The target is a DUF4325 domain-containing protein from Caulobacteraceae.

Target sequence: MLEISVARDFSRFPFGRYPDHGPYSGQRFRDEFMVPRLKEGSLTVDLDGARGLAPSFLEEAFGGLVRLGFDLATLRARLTIVCEADPSRVDEAWAYIVSADGRVAS

Starting binder: EEEQVAGLSEEEKLEIIRRGMPRVRRAIRESEDPESVAMLRHVHGRFIKLLEAGDYKKVAAQLVEIAGII

Folding the sequences together gives this model.
Amino acid sequence: MLEISVARDFSRFPFGRYPDHGPYSGQRFRDEFMVPRLKEGSLTVDLDGARGLAPSFLEEAFGGLVRLGFDLATLRARLTIVCEADPSRVDEAWAYIVSADGRVAS
Amino acid sequence: EEEQVAGLSEEEKLEIIRRGMPRVRRAIRESEDPESVAMLRHVHGRFIKLLEAGDYKKVAAQLVEIAGII
């Protein structure tokens, strides 16, 4: 079981969808941190301690996994998202994954 | 992102920019966290370049998002 913390391992203040939006974007977190680990096995992503977590950041990081080809079943089996301070962030991240899966299937 | 401001008039986008840019500058000045300062300085610098290029929609959209976190 691999674990990463957005706040400790990436940035305490992530922002934006793409790299040209800022230095710690959702695309960068997805590509550099989540994808390599999901290819190796199960991953826990800890959202606690990160400020912001704007919709564009979360949607690109998590919904973007689906766009790169990770199907929903694989993500449900391998990806765990935790946010003890605000569990609604976990629900929001999964909602983006499910929404992106619906768009790809259409 | 840009869709959230796509329906706004030019005047409404400029008002978002007028109100939002000083808030970003204040956040830079008041933050004690070097990582937050580095992120905010980067974003602010990019906003200046986008404004110089006339891309008000992109700046307004990103100011709406960052306003919720500063």

The structures and binding effects described here, however plausible, are computed rather than measured.

## Design 1

Q: Is the predicted effect of the binder changes D33L and I70V on affinity positive, negative, or null?

A: Negative. One loop residue loses its charge and another shrinks, but neither binder can be placed reliably on the target, so contacts offer no explanation. The starting binder remains the parent, the best design so far.

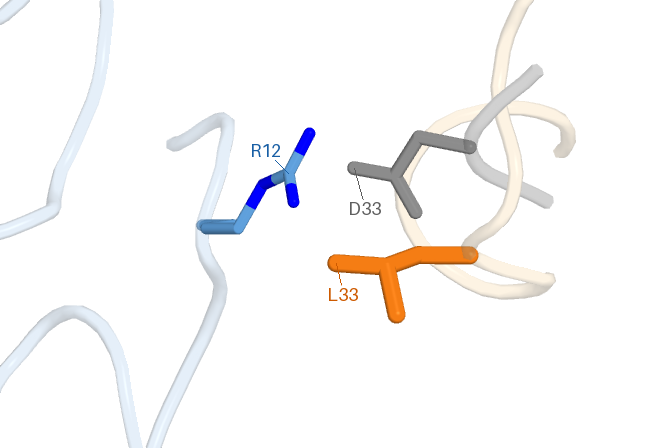
D33L near target R12, with the old side chain gray, the new one orange and target residues blue. Throughout, dashed lines are the polar contacts of just the one model drawn; the discussion ignores those that don't recur across predictions.

## Design 2

Q: Suppose E1R and H42N are introduced. What happens to predicted binding?

A: Probably little changes. The binder's first residue reverses charge and helix 2 trades a ring for an amide, yet its placement stays uncertain. Neither change is kept.

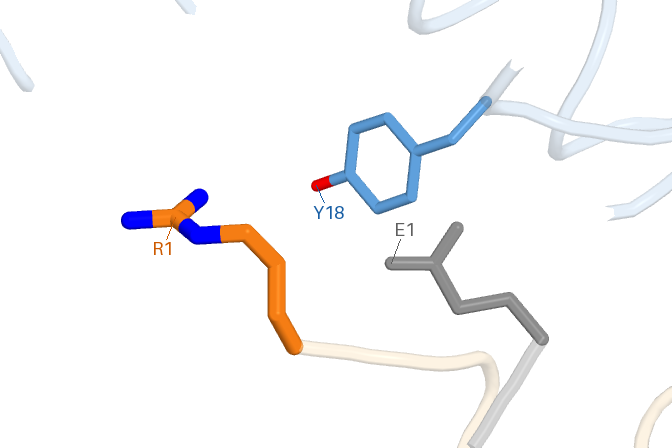
E1R near target Y18, with the old binder laid onto the new pose.

## Design 3

Q: True or false: with E1Q and E65L, the binder is predicted to bind less tightly than the parent.

A: True. Two acidic side chains become neutral, at the binder's tip and in helix 3. Without a dependable pose, the cause is unclear.

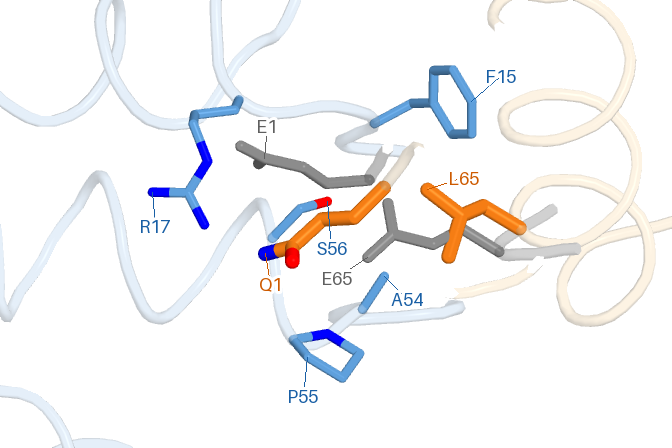
E65L and E1Q with target F15, R17, A54, P55 and S56.

## Design 4

Q: Does I66L raise computed affinity, lower it, or leave it alone?

A: It leaves it about the same. The model now places binder L66, in helix 3, against target F15, but exchanging these similar hydrophobic side chains brings no clear advantage. The parent keeps I66.

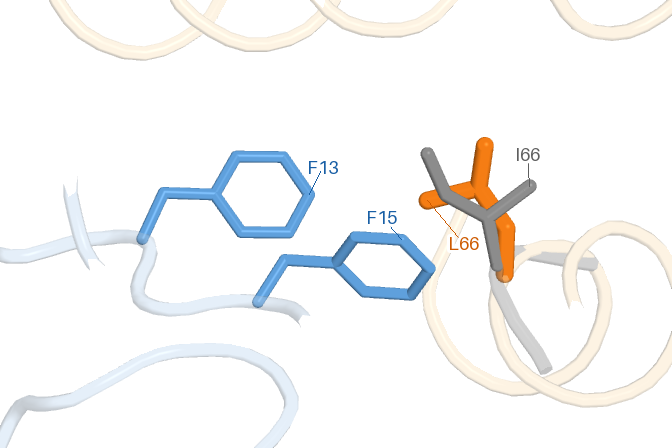
I66L with target F13 and F15.

## Design 5

Q: If the binder takes on D33Y and I69E, how is binding expected to respond?

A: It probably weakens. A loop acid becomes aromatic, and a hydrophobic residue in helix 3 becomes charged. Neither complex is modelled well enough to show which matters.

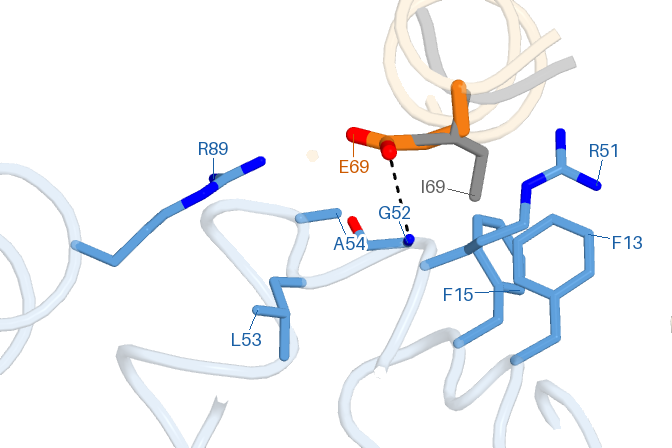
I69E with target residues including F13, F15 and R51.

## Design 6

Q: True or false: E1R, E35K and E65L together weaken predicted binding.

A: True. The binder loses three acids and becomes considerably more positive, though its uncertain position prevents tracing the loss to any contact.

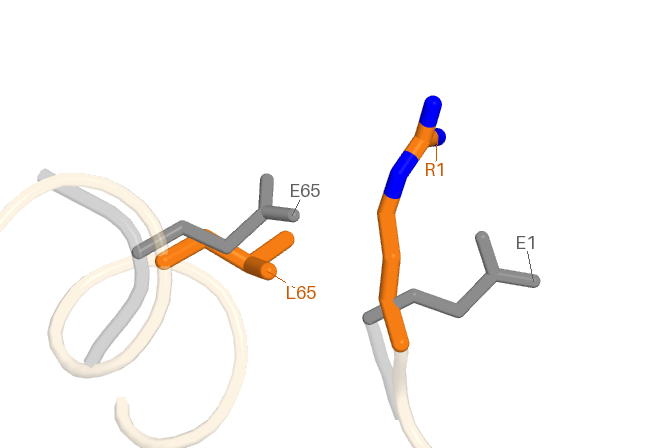
E65L and E1R, with the old binder laid onto the new pose and no target residue close enough to draw.

## Design 7

Q: Is the modelled effect of S36L and Q62V on affinity positive, negative, or null?

A: Strongly positive. The binder now has a well-defined pose, with L36 in helix 2 against target F13 and V62 in helix 3 against target F15. Covering these aromatic rings with nonpolar side chains plausibly helps, although this design alone cannot separate the two changes. It becomes the parent.

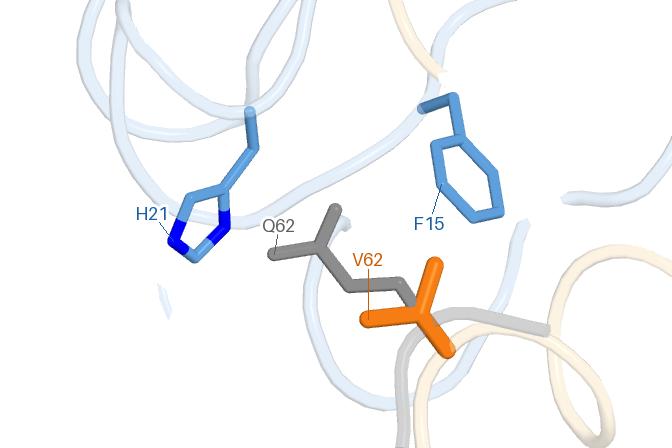
Q62V with target F15 and H21.

## Design 8

Q: Suppose V62Q is introduced. What happens to predicted binding?

A: It likely improves. Like valine, binder Q62 touches target F15, but its longer side chain also reaches target H21, packing against it and forming a hydrogen bond. Nearby, binder R46 trades a hydrogen bond to the H21 side chain for bonds to the backbone of target D20 and H21.

This new parent differs from the start only by S36L, so the leucine accounts for the earlier gain.

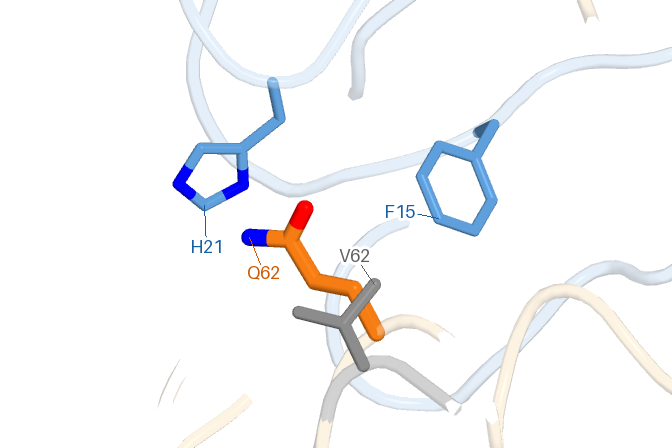
V62Q with target F15 and H21.

## Design 9

Q: True or false: a binder carrying E1N, E65W and I70V is expected to bind less tightly than the parent.

A: True, by a wide margin, and the pose becomes uncertain. In the parent, E65 rests on target A54 and hydrogen-bonds to the backbone and side chain of target S56, while E1 and I70 only graze the target. Bulky tryptophan cannot accept those bonds, making it the likeliest cause.

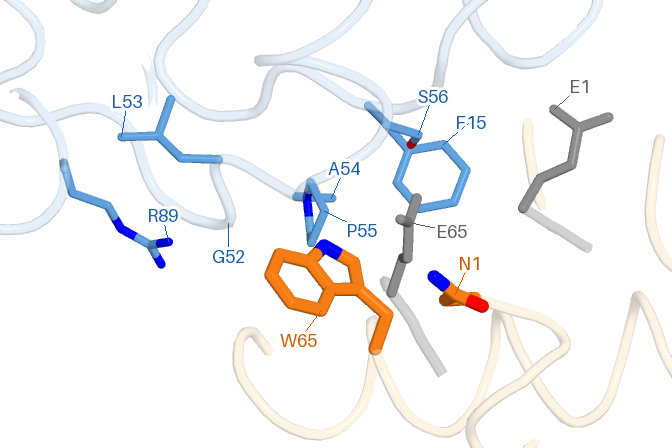
E65W and E1N with target residues including A54, P55 and S56.

## Design 10

Q: Do E35Y and R46Y have a positive, negative, or null effect on predicted affinity?

A: Strongly negative. Binder E35 forms a salt bridge with target R12 and hydrogen-bonds to target S11 and the R12 backbone, whereas Y35 merely brushes R12 and F13. Binder Y46 still lies against target D20 and H21 but lacks arginine's bonds to their backbone. Either loss of polar contacts could contribute.

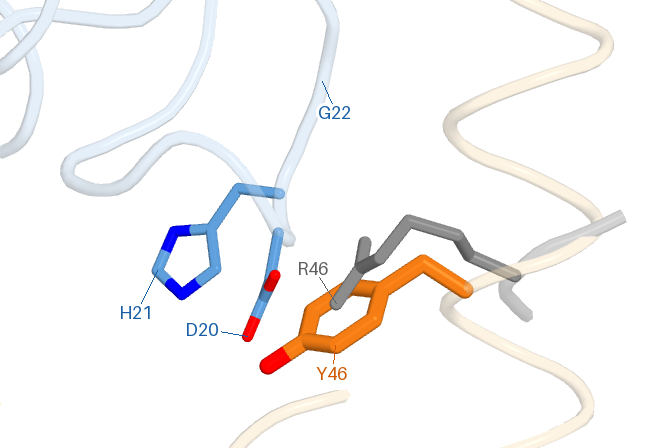
R46Y with target D20, H21 and G22.

## Design 11

Q: What happens to modelled binding if E65V and G68H are introduced?

A: It weakens greatly. Binder V65 touches target F15 and A54 but cannot make glutamate's hydrogen bonds to S56, which binder E1 takes up instead. Binder position 68 makes only glancing contact before and after, so losing E65 seems the more probable cause.

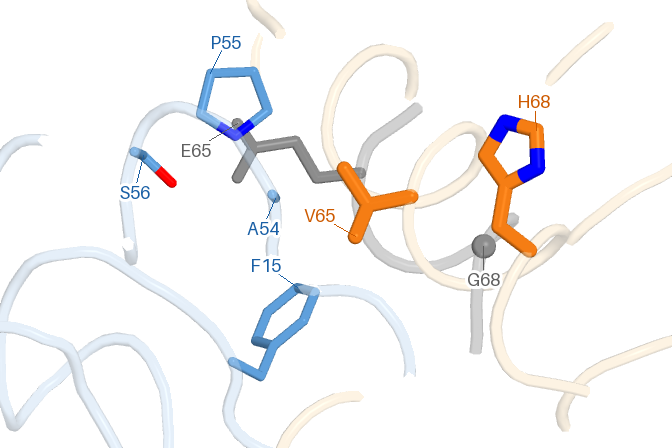
E65V and G68H with target F15, A54, P55 and S56.

## Design 12

Q: True or false: the L36Q variant is predicted to bind less tightly than the parent.

A: True. Binder Q36 still meets target F13, but a polar amide is presumably a poorer partner for the ring than leucine. Binder I69 also loses its contact with F13 and its backbone hydrogen bond to target R51. L36 stays.

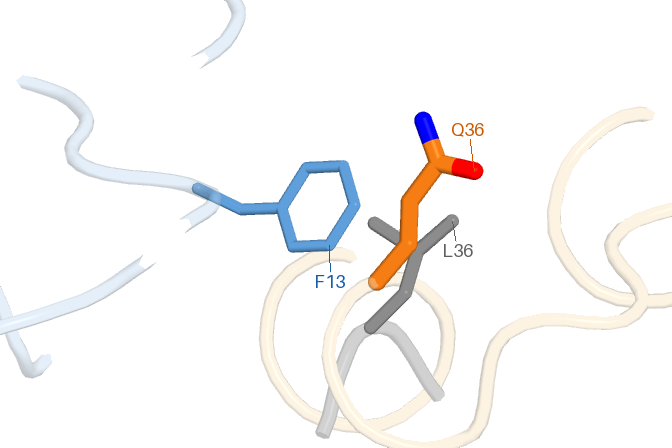
L36Q with target F13.

## Design 13

Q: Is the computed effect of D33S, I66K and I69M on affinity positive, negative, or null?

A: Strongly negative, and no reliable pose remains. In the parent, D33 forms a salt bridge with target R12, I66 touches target F15, and I69 spans target F13 and F15. Removing the bridge or putting a charge in this hydrophobic cluster could each be costly, and methionine's share is unknown.

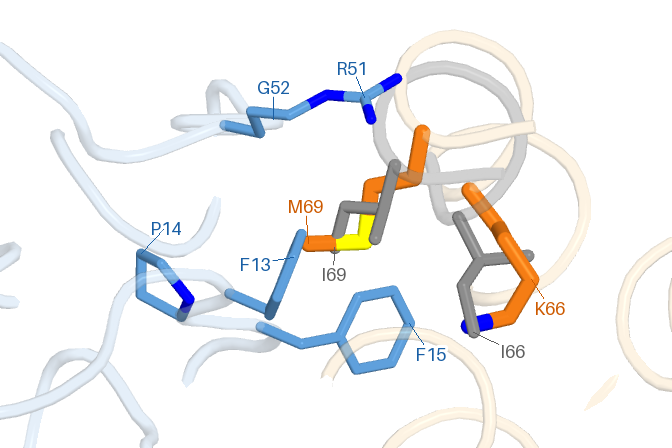
I69M and I66K with target residues including F13, F15 and R51.

## Design 14

Q: Suppose the binder receives Q4I, M39R and V43T. What is expected of its binding?

A: It probably weakens sharply, and its placement becomes unclear. The parent's Q4 is peripheral, but its M39 lies against target P23 and its V43 against target F15. A charge and a hydroxyl likely suit those nonpolar surfaces poorly, though neither is tested alone.

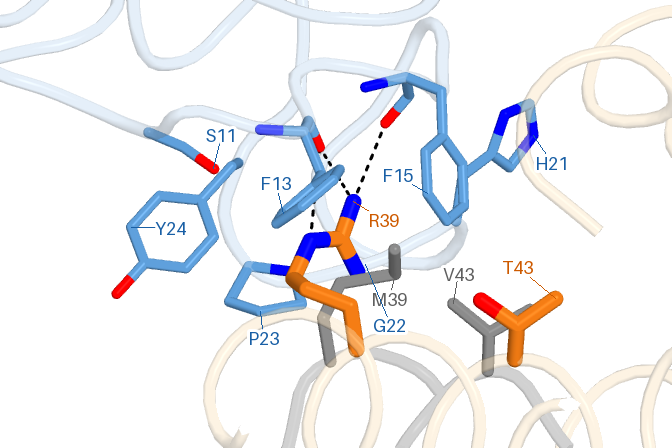
M39R and V43T with target residues including F13, F15 and P23.

## Design 15

Q: True or false: Q62M lowers predicted affinity relative to the parent.

A: False; it is roughly equal. Binder M62 touches target F15 and H21 without glutamine's hydrogen bond. Since the shorter valine fares worse than glutamine, reaching H21 may matter more than bonding to it. The parent keeps Q62.

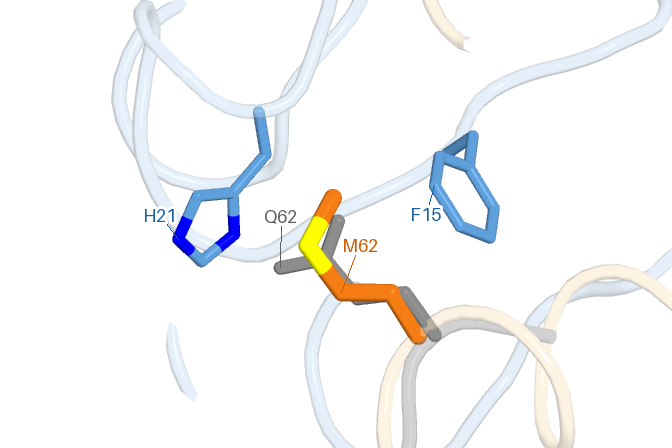
Q62M with target F15 and H21.

## Design 16

Q: Is the predicted effect of E1S, E3H and H42F on affinity positive, negative, or null?

A: Positive. Binder F42 sits against target G22 and P23 as histidine does, and its less polar ring may suit that surface better. Binder S1 only skims the target and H3 makes no lasting contact, so H42F is the likeliest contributor, though it is not isolated. All three changes are kept.

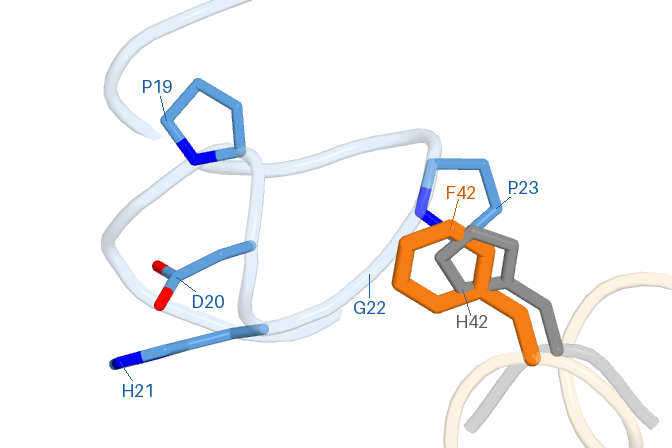
H42F with target P19, D20, H21, G22 and P23.

## What the target wants

Design 16 is the best overall. It carries E1S, E3H, S36L and H42F, and is predicted to bind far better than the start.

Its sequence: SEHQVAGLSEEEKLEIIRRGMPRVRRAIRESEDPELVAMLRFVHGRFIKLLEAGDYKKVAAQLVEIAGII

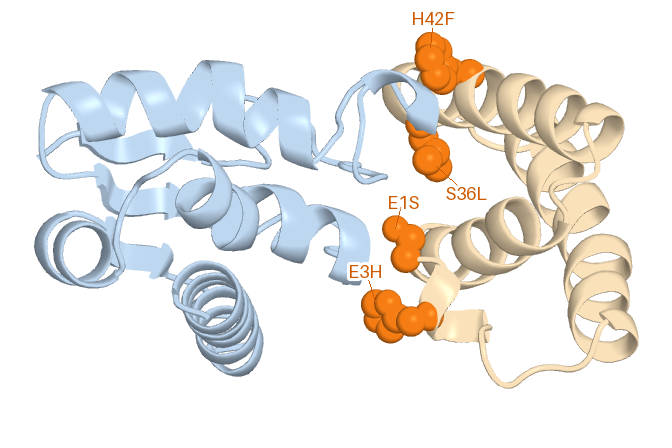
The whole final complex, with the target pale blue, the binder pale orange and side chains that differ from the start as orange spheres.

The predictions favor hydrophobic cover for target F13 and F15, supplied by binder L36, V43, I66 and I69, with the clearest evidence for leucine at 36. Binder M39 and F42 extend this nonpolar surface over target P23. At binder position 62, they favor a side chain long enough to reach target H21, such as glutamine or methionine.

Around this core, the favored designs keep specific polar partners: binder D33 and E35 for target R12, binder R46 for target D20, and binder E65 for target S56. The predictions argue against replacing these with aromatic or aliphatic residues, or making the core polar or charged, although most of that evidence comes from several changes made together.